The target is an ArnR1-like winged helix-turn-helix domain-containing protein from Sulfolobales.

Target sequence, possibly a single domain of the protein: MVKCSIEILNAILVAVYDATNGSLSAHVPLEAILRRFPGHLRGDVRRCVKELIKRGLLTLHPTRGSTTYQLTQRGLECATRLIKGEISSIEECY

Starting nanobody, numbered sequentially along the chain: QVQLQESGGGLVQAGGSLRLSCTTSGLTVGIMVISWFRQAPGEEREFVGAIKLFIDRTDYADSVKGRFTISRDNAKNTFYLQMNSLKTEDTAVYYCAAGSSYKVRRQSSYDYWGQGTQVTVSS

A model of the two together, with the target as the first chain:
């Protein structure tokens, strides 16, 4: 399968920030993330959200019947810097 | 291939309103920002405003804040610049642009540009 581009990872992190309203205590189901993308990109989003967990920018929050996603402290800091234009890519967050 | 096409320019009296459209095709996920710039004769291109995709936040140059509004229609793949309370100093060629950086005020943040549409504000 196709590897996750840095561009999709940037977009997913920003989308999670928006879906959680920048809250570390909020957690959202995958559908909330997917709704922020056009339909033809949603397969890529499903596939690539796990890479942000591997990179320590998101964490899983299991619930009954579904998996939810939550910003880590590093993820919040990274997304905030990206949105402010202080960095151009999540690659600058490690 | 990312393509941008502006439309809606024309002649308008000072105090009037005009809505520009930027019809897009081929936007990739790497495109994080759609923006408007303008250029008067003999001047540098000047930032007007931008919308940050995926979070739908907008930023505007101080000279247009409160008068201009960016919006979008996802079904039509179109972004709009609504220009109200127009002044003669708003006369320029208006460009839409697409880029991959949230440093929205820099021309170098944008890899794709439309051909421009003329807006002329008469007194």
């Amino acid at each position: 399968m196709v590897k996750c581009s840095i561009e999709i990872l940037n977009a997913i992190l920003v989308a999670v920030y928006d879906a959680t309203n920048g809250s570390l205590s909020a957690h959202v189901p995958l559908e909330a993330i997917l709704r922020r993308f056009p339909g033809h990109l949603r397969g890529d989003v499903r596939r690539c959200v796990k890479e942000l967990i591997k990179r320590g920018l998101l964490t899983l929050h299991p619930t009954r019947g579904s998996t939810t996603y939550q910003l880590t402290q590093r993820g919040l800091e990274c997304a905030t810097r990206l949105i402010k234009g202080e960095i151009s890519s999540i690659e600058e967050c490690y | 291939q990312v393509q941008l096409q502006e439309s809606g320019g024309g002649l308008v009296q000072a105090g009037g309103s005009l809505r520009l459209s930027c019809t897009t095709s081929g936007l990739t996920v790497g495109i994080m920002v759609i923006s408007w710039f303008r250029q008067a004769p003999g001047e540098e291109r000047e930032f007007v405003g931008a919308i940050k995709l995926f979070i739908d936040r907008t930023d505007y140059a101080d000279s247009v804040k409160g008068r201009f509004t960016i919006s979008r229609d996802n079904a039509k793949n179109t972004f709009y610049l609504q220009m109200n309370s127009l002044k003669t100093e708003d006369t320029a060629v208006y460009y839409c642009a697409a880029g991959s950086s949230y440093k929205v005020r820099r021309q170098s943040s944008y890899d794709y540009w439309g051909q421009g549409t003329q807006v002329t504000v008469s007194s």

All structures and outcomes here come from computed predictions of the interface, and no affinity has been measured.

The first trial gives the nanobody tyrosine in place of Lys52, aspartate in place of Ile55 and methionine in place of Tyr102. On the target, Lys52 hydrogen-bonds to the Ile83 backbone, Ile55 lies against Val14, Asp18 and Ile83, and Tyr102 covers Val14, Leu82 and Ile83. Predicted binding is greatly reduced, and the variant cannot be placed reliably. Aspartate may be repelled by the target's Asp18, although any of these mutations could disturb the grip around Ile83.

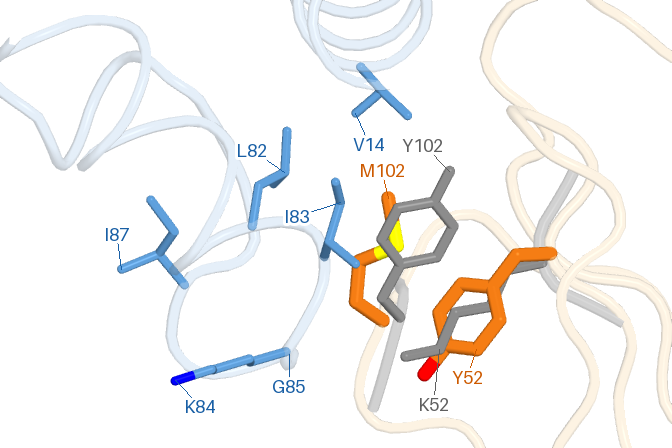
Met102 and Tyr52, overlaid on the parent's pose near target Val14, Leu82 and Ile83, with old side chains gray, new ones orange and target residues blue. Only one of the repeated predictions is pictured each time, with dashes for its possible hydrogen bonds; the text follows the consensus of the predictions, so the two can differ.

Trial 2 puts leucine in place of Met32, which grazes the target's Val14, and tyrosine in place of Ile55. Predicted binding is reduced. Leu32 only brushes target Ala11, while Tyr55 keeps Asp18 and Ile83 but trades Val14 for Tyr17. The ring may suit this spot less well than a compact aliphatic group, or the leucine may be responsible.

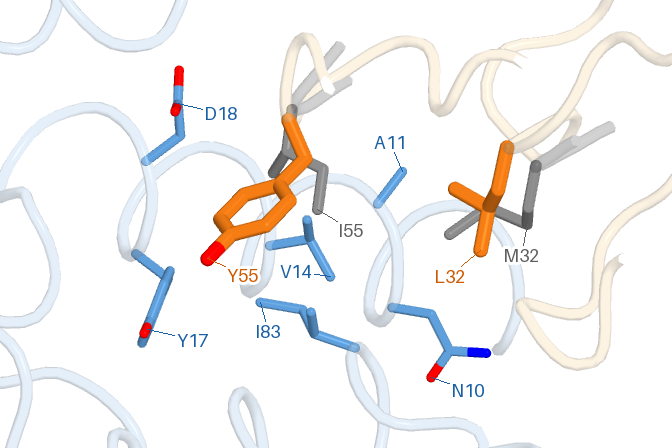
Tyr55 and Leu32 with target Ala11, Val14, Tyr17, Asp18 and Ile83.

Trial 3 introduces arginine in place of Lys103, which rests against the target's Gly85, and glycine in place of Arg105, which has no lasting contact. Predicted binding is improved, and this variant becomes the parent sequence. Arg103 retains the contact with Gly85 and adds a hydrogen bond to its backbone, while Gly105 stays clear of the target. A guanidinium group is well suited to an exposed loop carbonyl, a plausible reason for the gain, though Gly105 could contribute by reshaping CDR3.

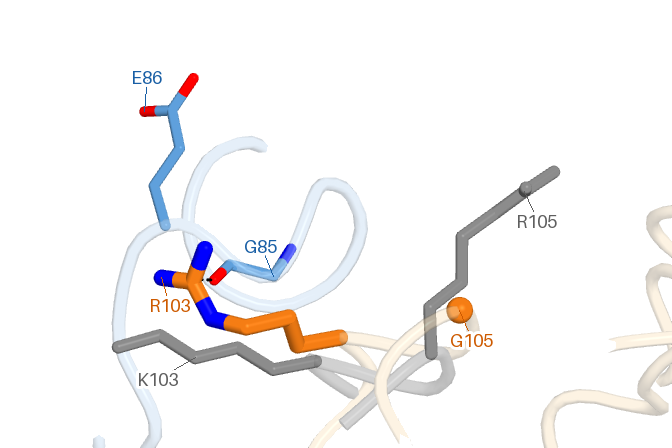
Arg103 and Gly105 with target Gly85 and Glu86.

In trial 4, glutamate stands in place of Phe54, which lies against target Ala11 and Phe37, and serine in place of the hydrogen-bonding Arg103. Predicted binding is sharply reduced, with no dependable model of the complex. A carboxylate is probably costly on that nonpolar patch, and serine may be too short to reach the target's loop.

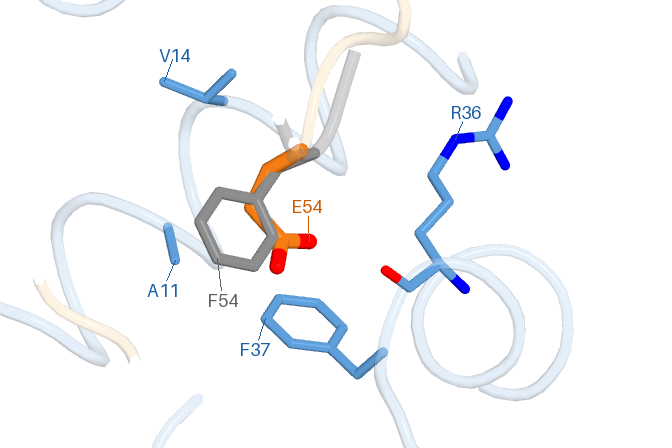
Glu54, overlaid on the parent's pose, with target Ala11, Val14, Arg36 and Phe37.

Trial 5 has asparagine in place of Val29, leucine in place of Gly30 and leucine in place of Lys52. Val29 nestles against target Glu7, Ile8 and Leu41, Gly30 skims Glu7, and Lys52 bonds to the Ile83 backbone. The result is greatly reduced predicted binding.

Asn29 loses its hold, and Leu30 settles against target Glu7, Ile8, Ala11 and Phe37. Leu52 cannot make the lysine's hydrogen bond and only grazes Ile83. Elsewhere, nanobody Met32 gains Ala11, Phe54 gains Arg36 and Arg103 bonds to the Glu86 backbone, while Ile55 loses Val14. The new contacts apparently do not repay what is given up.

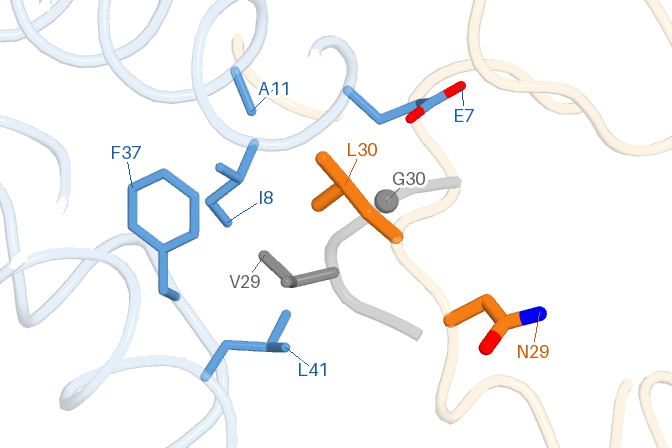
Leu30 and Asn29 with target Glu7, Ile8, Ala11, Phe37 and Leu41, the parent overlaid on the new pose.

Trial 6 combines lysine in place of Gly30, histidine in place of Arg57 and phenylalanine in place of Tyr102. Gly30 and Arg57 lightly touch target Glu7 and Ile83, respectively, and Tyr102 covers Val14, Leu82 and Ile83. Predicted binding is much reduced. Yet Phe102 keeps the same partners, Lys30 leans on Glu7, and His57 gives up only a marginal contact. These contacts do not explain so large a loss.

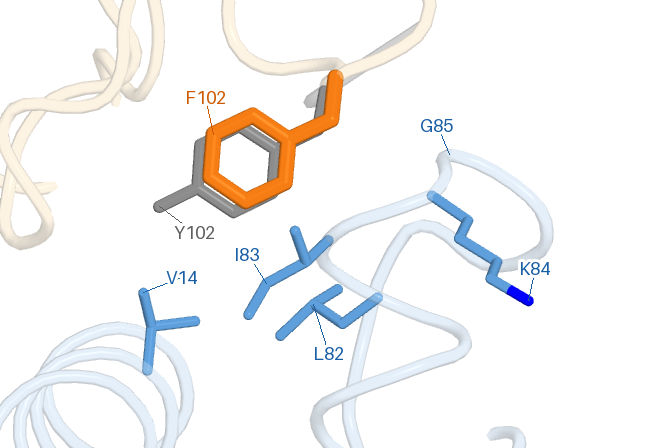
Phe102 with target Val14, Leu82, Ile83, Lys84 and Gly85.

Trial 7 brings glycine in place of Phe54, isoleucine in place of Arg57 and isoleucine in place of Val104. Phe54 sits against target Ala11 and Phe37, Arg57 brushes Ile83, and Val104 makes no regular contact. Predicted binding is improved, and all three mutations enter the parent sequence.

Gly54 merely skims target Val14 and Asp18, and neither new isoleucine engages the target. Nanobody Ser101 gains a contact with Ser88, while Ile55 loses Val14. Removing the ring may let the loops settle differently, but the contacts offer no clear explanation or single cause.

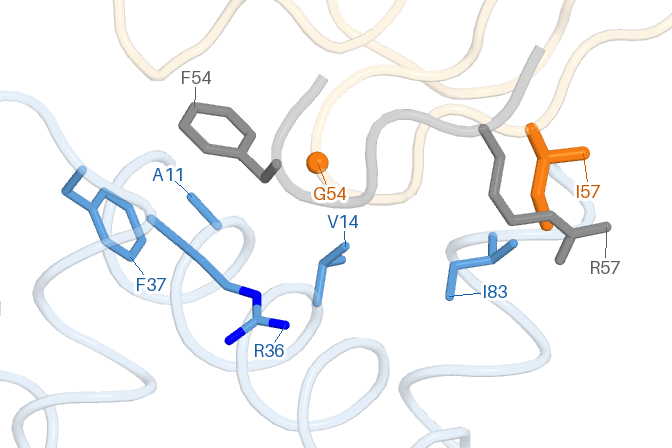
Gly54 and Ile57 with target Ala11, Val14, Arg36, Phe37 and Ile83.

Trial 8 carries threonine in place of Met32, tyrosine in place of Ile55 and aspartate in place of Arg103. Met32 grazes target Val14, Ile55 meets Asp18 and Ile83, and Arg103 bonds to the Gly85 backbone. Predicted binding is strongly reduced, and no trustworthy arrangement emerges. Aspartate cannot donate that bond and brings negative charge near target Glu86, which may add to any cost of the other mutations.

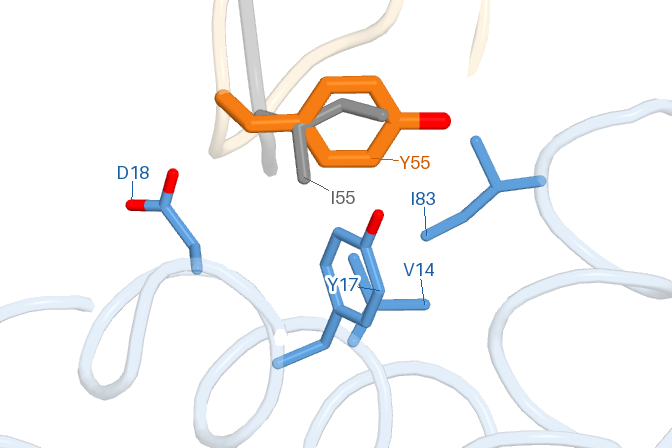
Tyr55, overlaid on the parent's pose, with target Val14, Tyr17, Asp18 and Ile83.

Trial 9 pairs arginine in place of Ile55 with valine in place of Tyr102, changing two residues that share the target's Ile83. Predicted binding is greatly reduced, leaving the nanobody's position uncertain. Arginine might have paired with target Asp18, but it replaces a branched nonpolar group, and valine probably cannot span the surface that tyrosine covers.

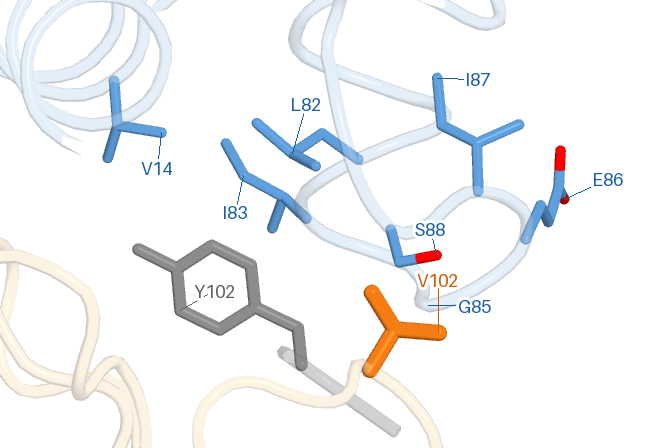
Val102, overlaid on the parent's pose, with target Val14, Leu82, Ile83 and Gly85.

Trial 10 uses leucine in place of Gly30, at the edge of target Glu7, and alanine in place of Tyr102, over Val14, Leu82 and Ile83. Predicted binding is again much reduced, and the model gives no reliable complex. A methyl group would leave most of the tyrosine's patch bare, and leucine may constrain a CDR1 bend that favors glycine.

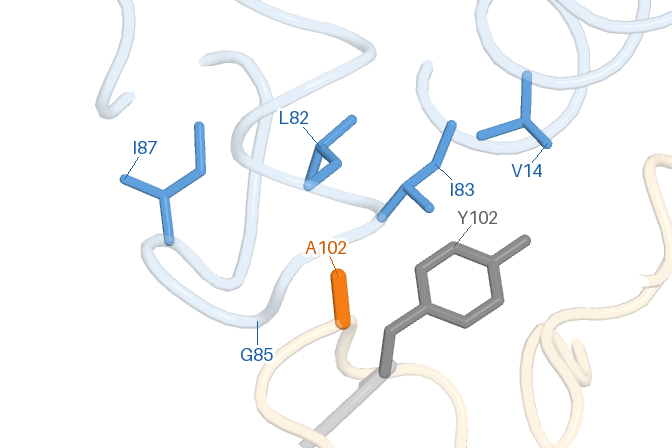
Ala102 with target Val14, Leu82, Ile83, Gly85 and Ile87.

Trial 11 sets histidine in place of Val29, tyrosine in place of Leu53 and lysine in place of Ile55. Val29 now fits among target Glu7, Ile8, Phe37 and Leu41, Leu53 just reaches Val14, and Ile55 contacts Asp18 and Ile83. Predicted binding is heavily reduced, with no credible docking. Histidine may be too large and polar for the valine's niche, although all three mutations replace aliphatic groups and could share the cost.

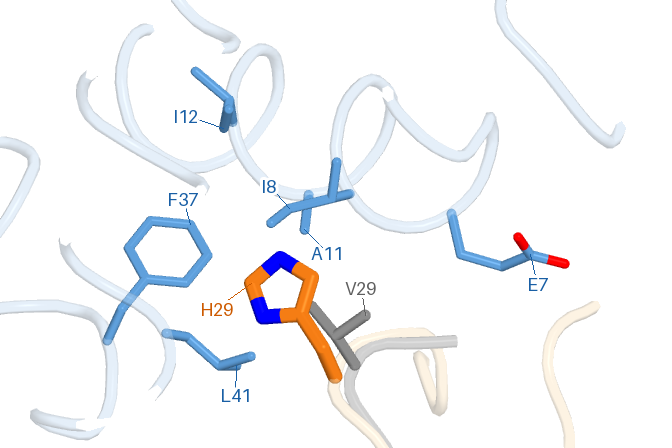
His29, overlaid on the parent's pose, with target Glu7, Ile8, Phe37 and Leu41.

Trial 12 has leucine in place of Met32 and phenylalanine in place of Gly54, both of which lightly touch target Val14; Gly54 also skims Asp18. Predicted binding is greatly reduced. The restored ring regains Ala11 and Phe37, but Leu32 has no stable contact and nanobody Ser101 loses target Ser88. As in trial 7, that serine contact goes with the absence of the ring, hinting that Phe54 affects the overall fit, though Leu32 clouds the comparison.

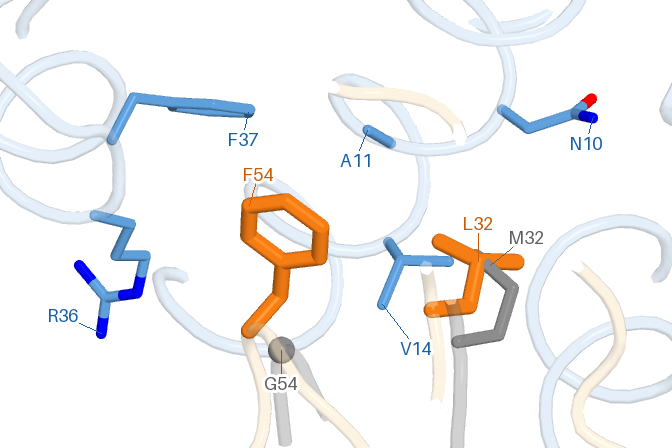
Phe54 and Leu32 with target Asn10, Ala11, Val14, Arg36 and Phe37.

Trial 13 places aspartate in place of Lys52, the partner of the target's Ile83 backbone, and arginine in place of Ile55, beside Asp18 and Ile83. Predicted binding is severely reduced, and the complex cannot be modelled with confidence. Ile83 lies near the end of a helix, where free carbonyls welcome a positive donor and would probably repel aspartate. Any attraction between Arg55 and Asp18 seems insufficient to compensate.

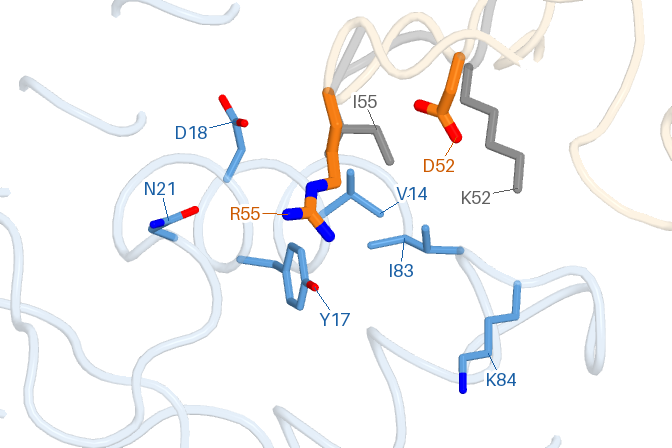
Arg55 and Asp52, overlaid on the parent's pose, with target Tyr17, Asp18, Ile83 and Lys84.

Trial 14 substitutes tyrosine in place of Gly30, which grazes target Glu7, and asparagine in place of Arg103, which bonds to the Gly85 backbone. Predicted binding is greatly reduced, and no binding geometry is convincing. Asparagine can donate hydrogen bonds but lacks arginine's reach and charge, while tyrosine may crowd CDR1.

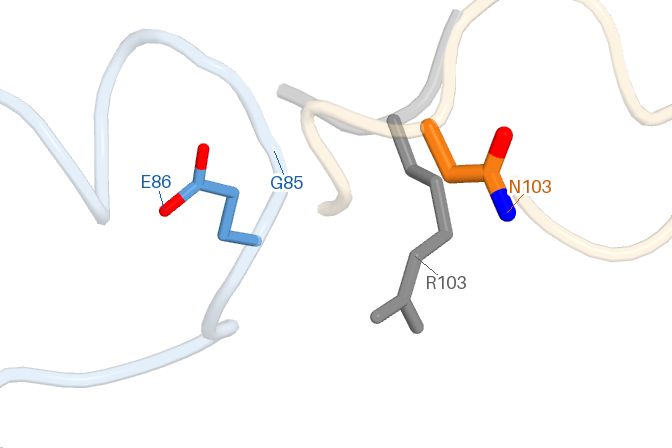
Asn103, overlaid on the parent's pose, with target Gly85 and Glu86.

Trial 15 puts methionine in place of Gly54, which skims target Val14 and Asp18, and valine in place of Ile55, which rests on Asp18 and Ile83. Predicted binding is improved, and both mutations join the parent sequence. Met54 stretches across target Val14, Ala15, Arg36 and Phe37, while Val55 lightly touches Val14, Tyr17, Asp18 and Ile83. Flexible methionine probably fills this largely nonpolar surface more comfortably than a rigid ring, and the smaller valine may help make room.

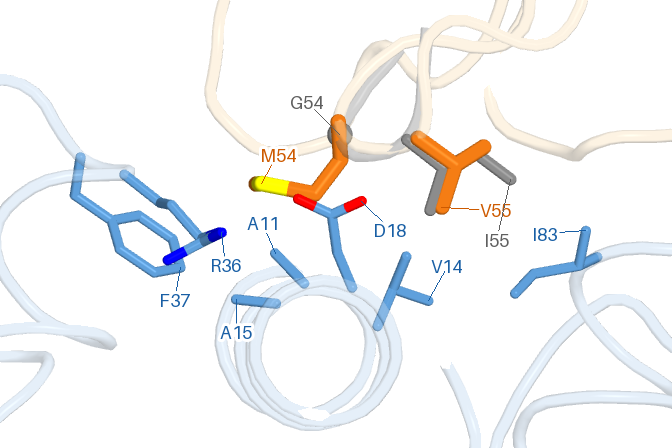
Met54 and Val55 with target Val14, Ala15, Asp18, Arg36, Phe37 and Ile83.

Trial 16 introduces leucine in place of Met32, glycine in place of Met54 and threonine in place of Ser101. Met32 now lies against target Asn10, Met54 spans Val14, Ala15, Arg36 and Phe37, and Ser101 meets Ser88. Predicted binding is greatly reduced. Leu32 disengages, Gly54 only brushes Val14 and Asp18, and Thr101 scarcely reaches Ser88. Contact thins at every mutated position, which probably accounts for the loss.

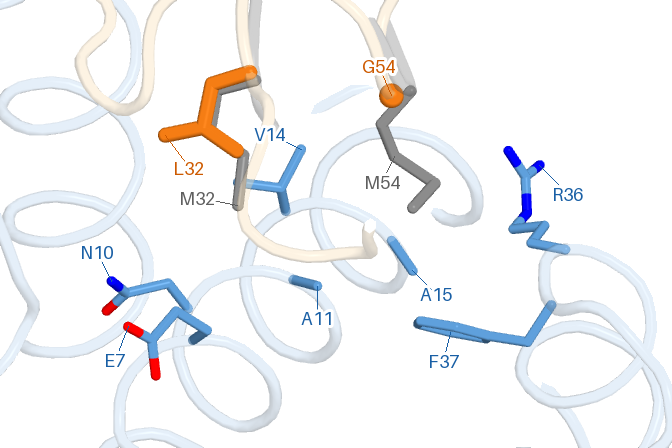
Gly54 and Leu32 with target Asn10, Val14, Ala15, Arg36 and Phe37.

The best design is that of trial 15, carrying Met54, Val55, Ile57, Arg103, Ile104 and Gly105. Its interface is modelled with confidence, and its predicted binding is greatly improved over the start.

Final sequence: QVQLQESGGGLVQAGGSLRLSCTTSGLTVGIMVISWFRQAPGEEREFVGAIKLMVDITDYADSVKGRFTISRDNAKNTFYLQMNSLKTEDTAVYYCAAGSSYRIGRQSSYDYWGQGTQVTVSS

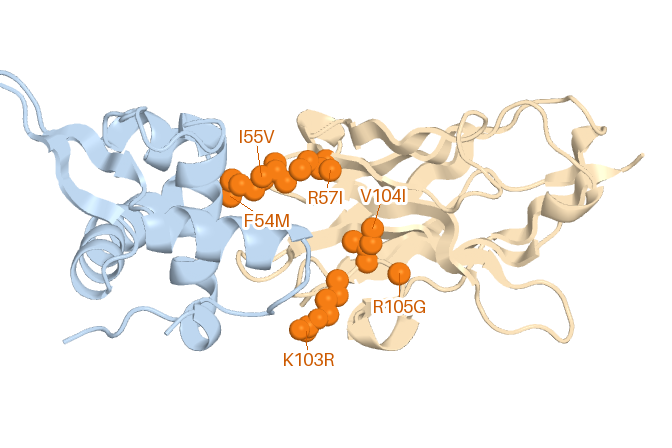
The final complex, with the target pale blue, the nanobody pale orange and side chains that differ from the start as orange spheres.

Against this target, the predictions favor nonpolar side chains fitted to the helices, together with long, positive hydrogen-bond donors aimed at exposed backbone. The nanobody's compact Val29 suits the niche of target Glu7, Ile8, Phe37 and Leu41. Flexible Met54 covers Val14, Ala15, Arg36 and Phe37, and aromatic Tyr102 covers Val14, Leu82 and Ile83. Lys52 bonds to the target's Ile83 backbone, and Arg103 to the backbones of Gly85 and Glu86 as well as to Ser88. Met32 against target Asn10 and Ser101 against Ser88 complete the interface.

The predictions also favor keeping glycine at nanobody position 30 and a small aliphatic residue at 55. They disfavor charged or aromatic residues at 55, polar ones at 29, short or acidic ones at 103, glutamate at 54, and replacing Met32, Lys52 or Tyr102. Every trial changes several residues at once, so these preferences are inferences from combinations.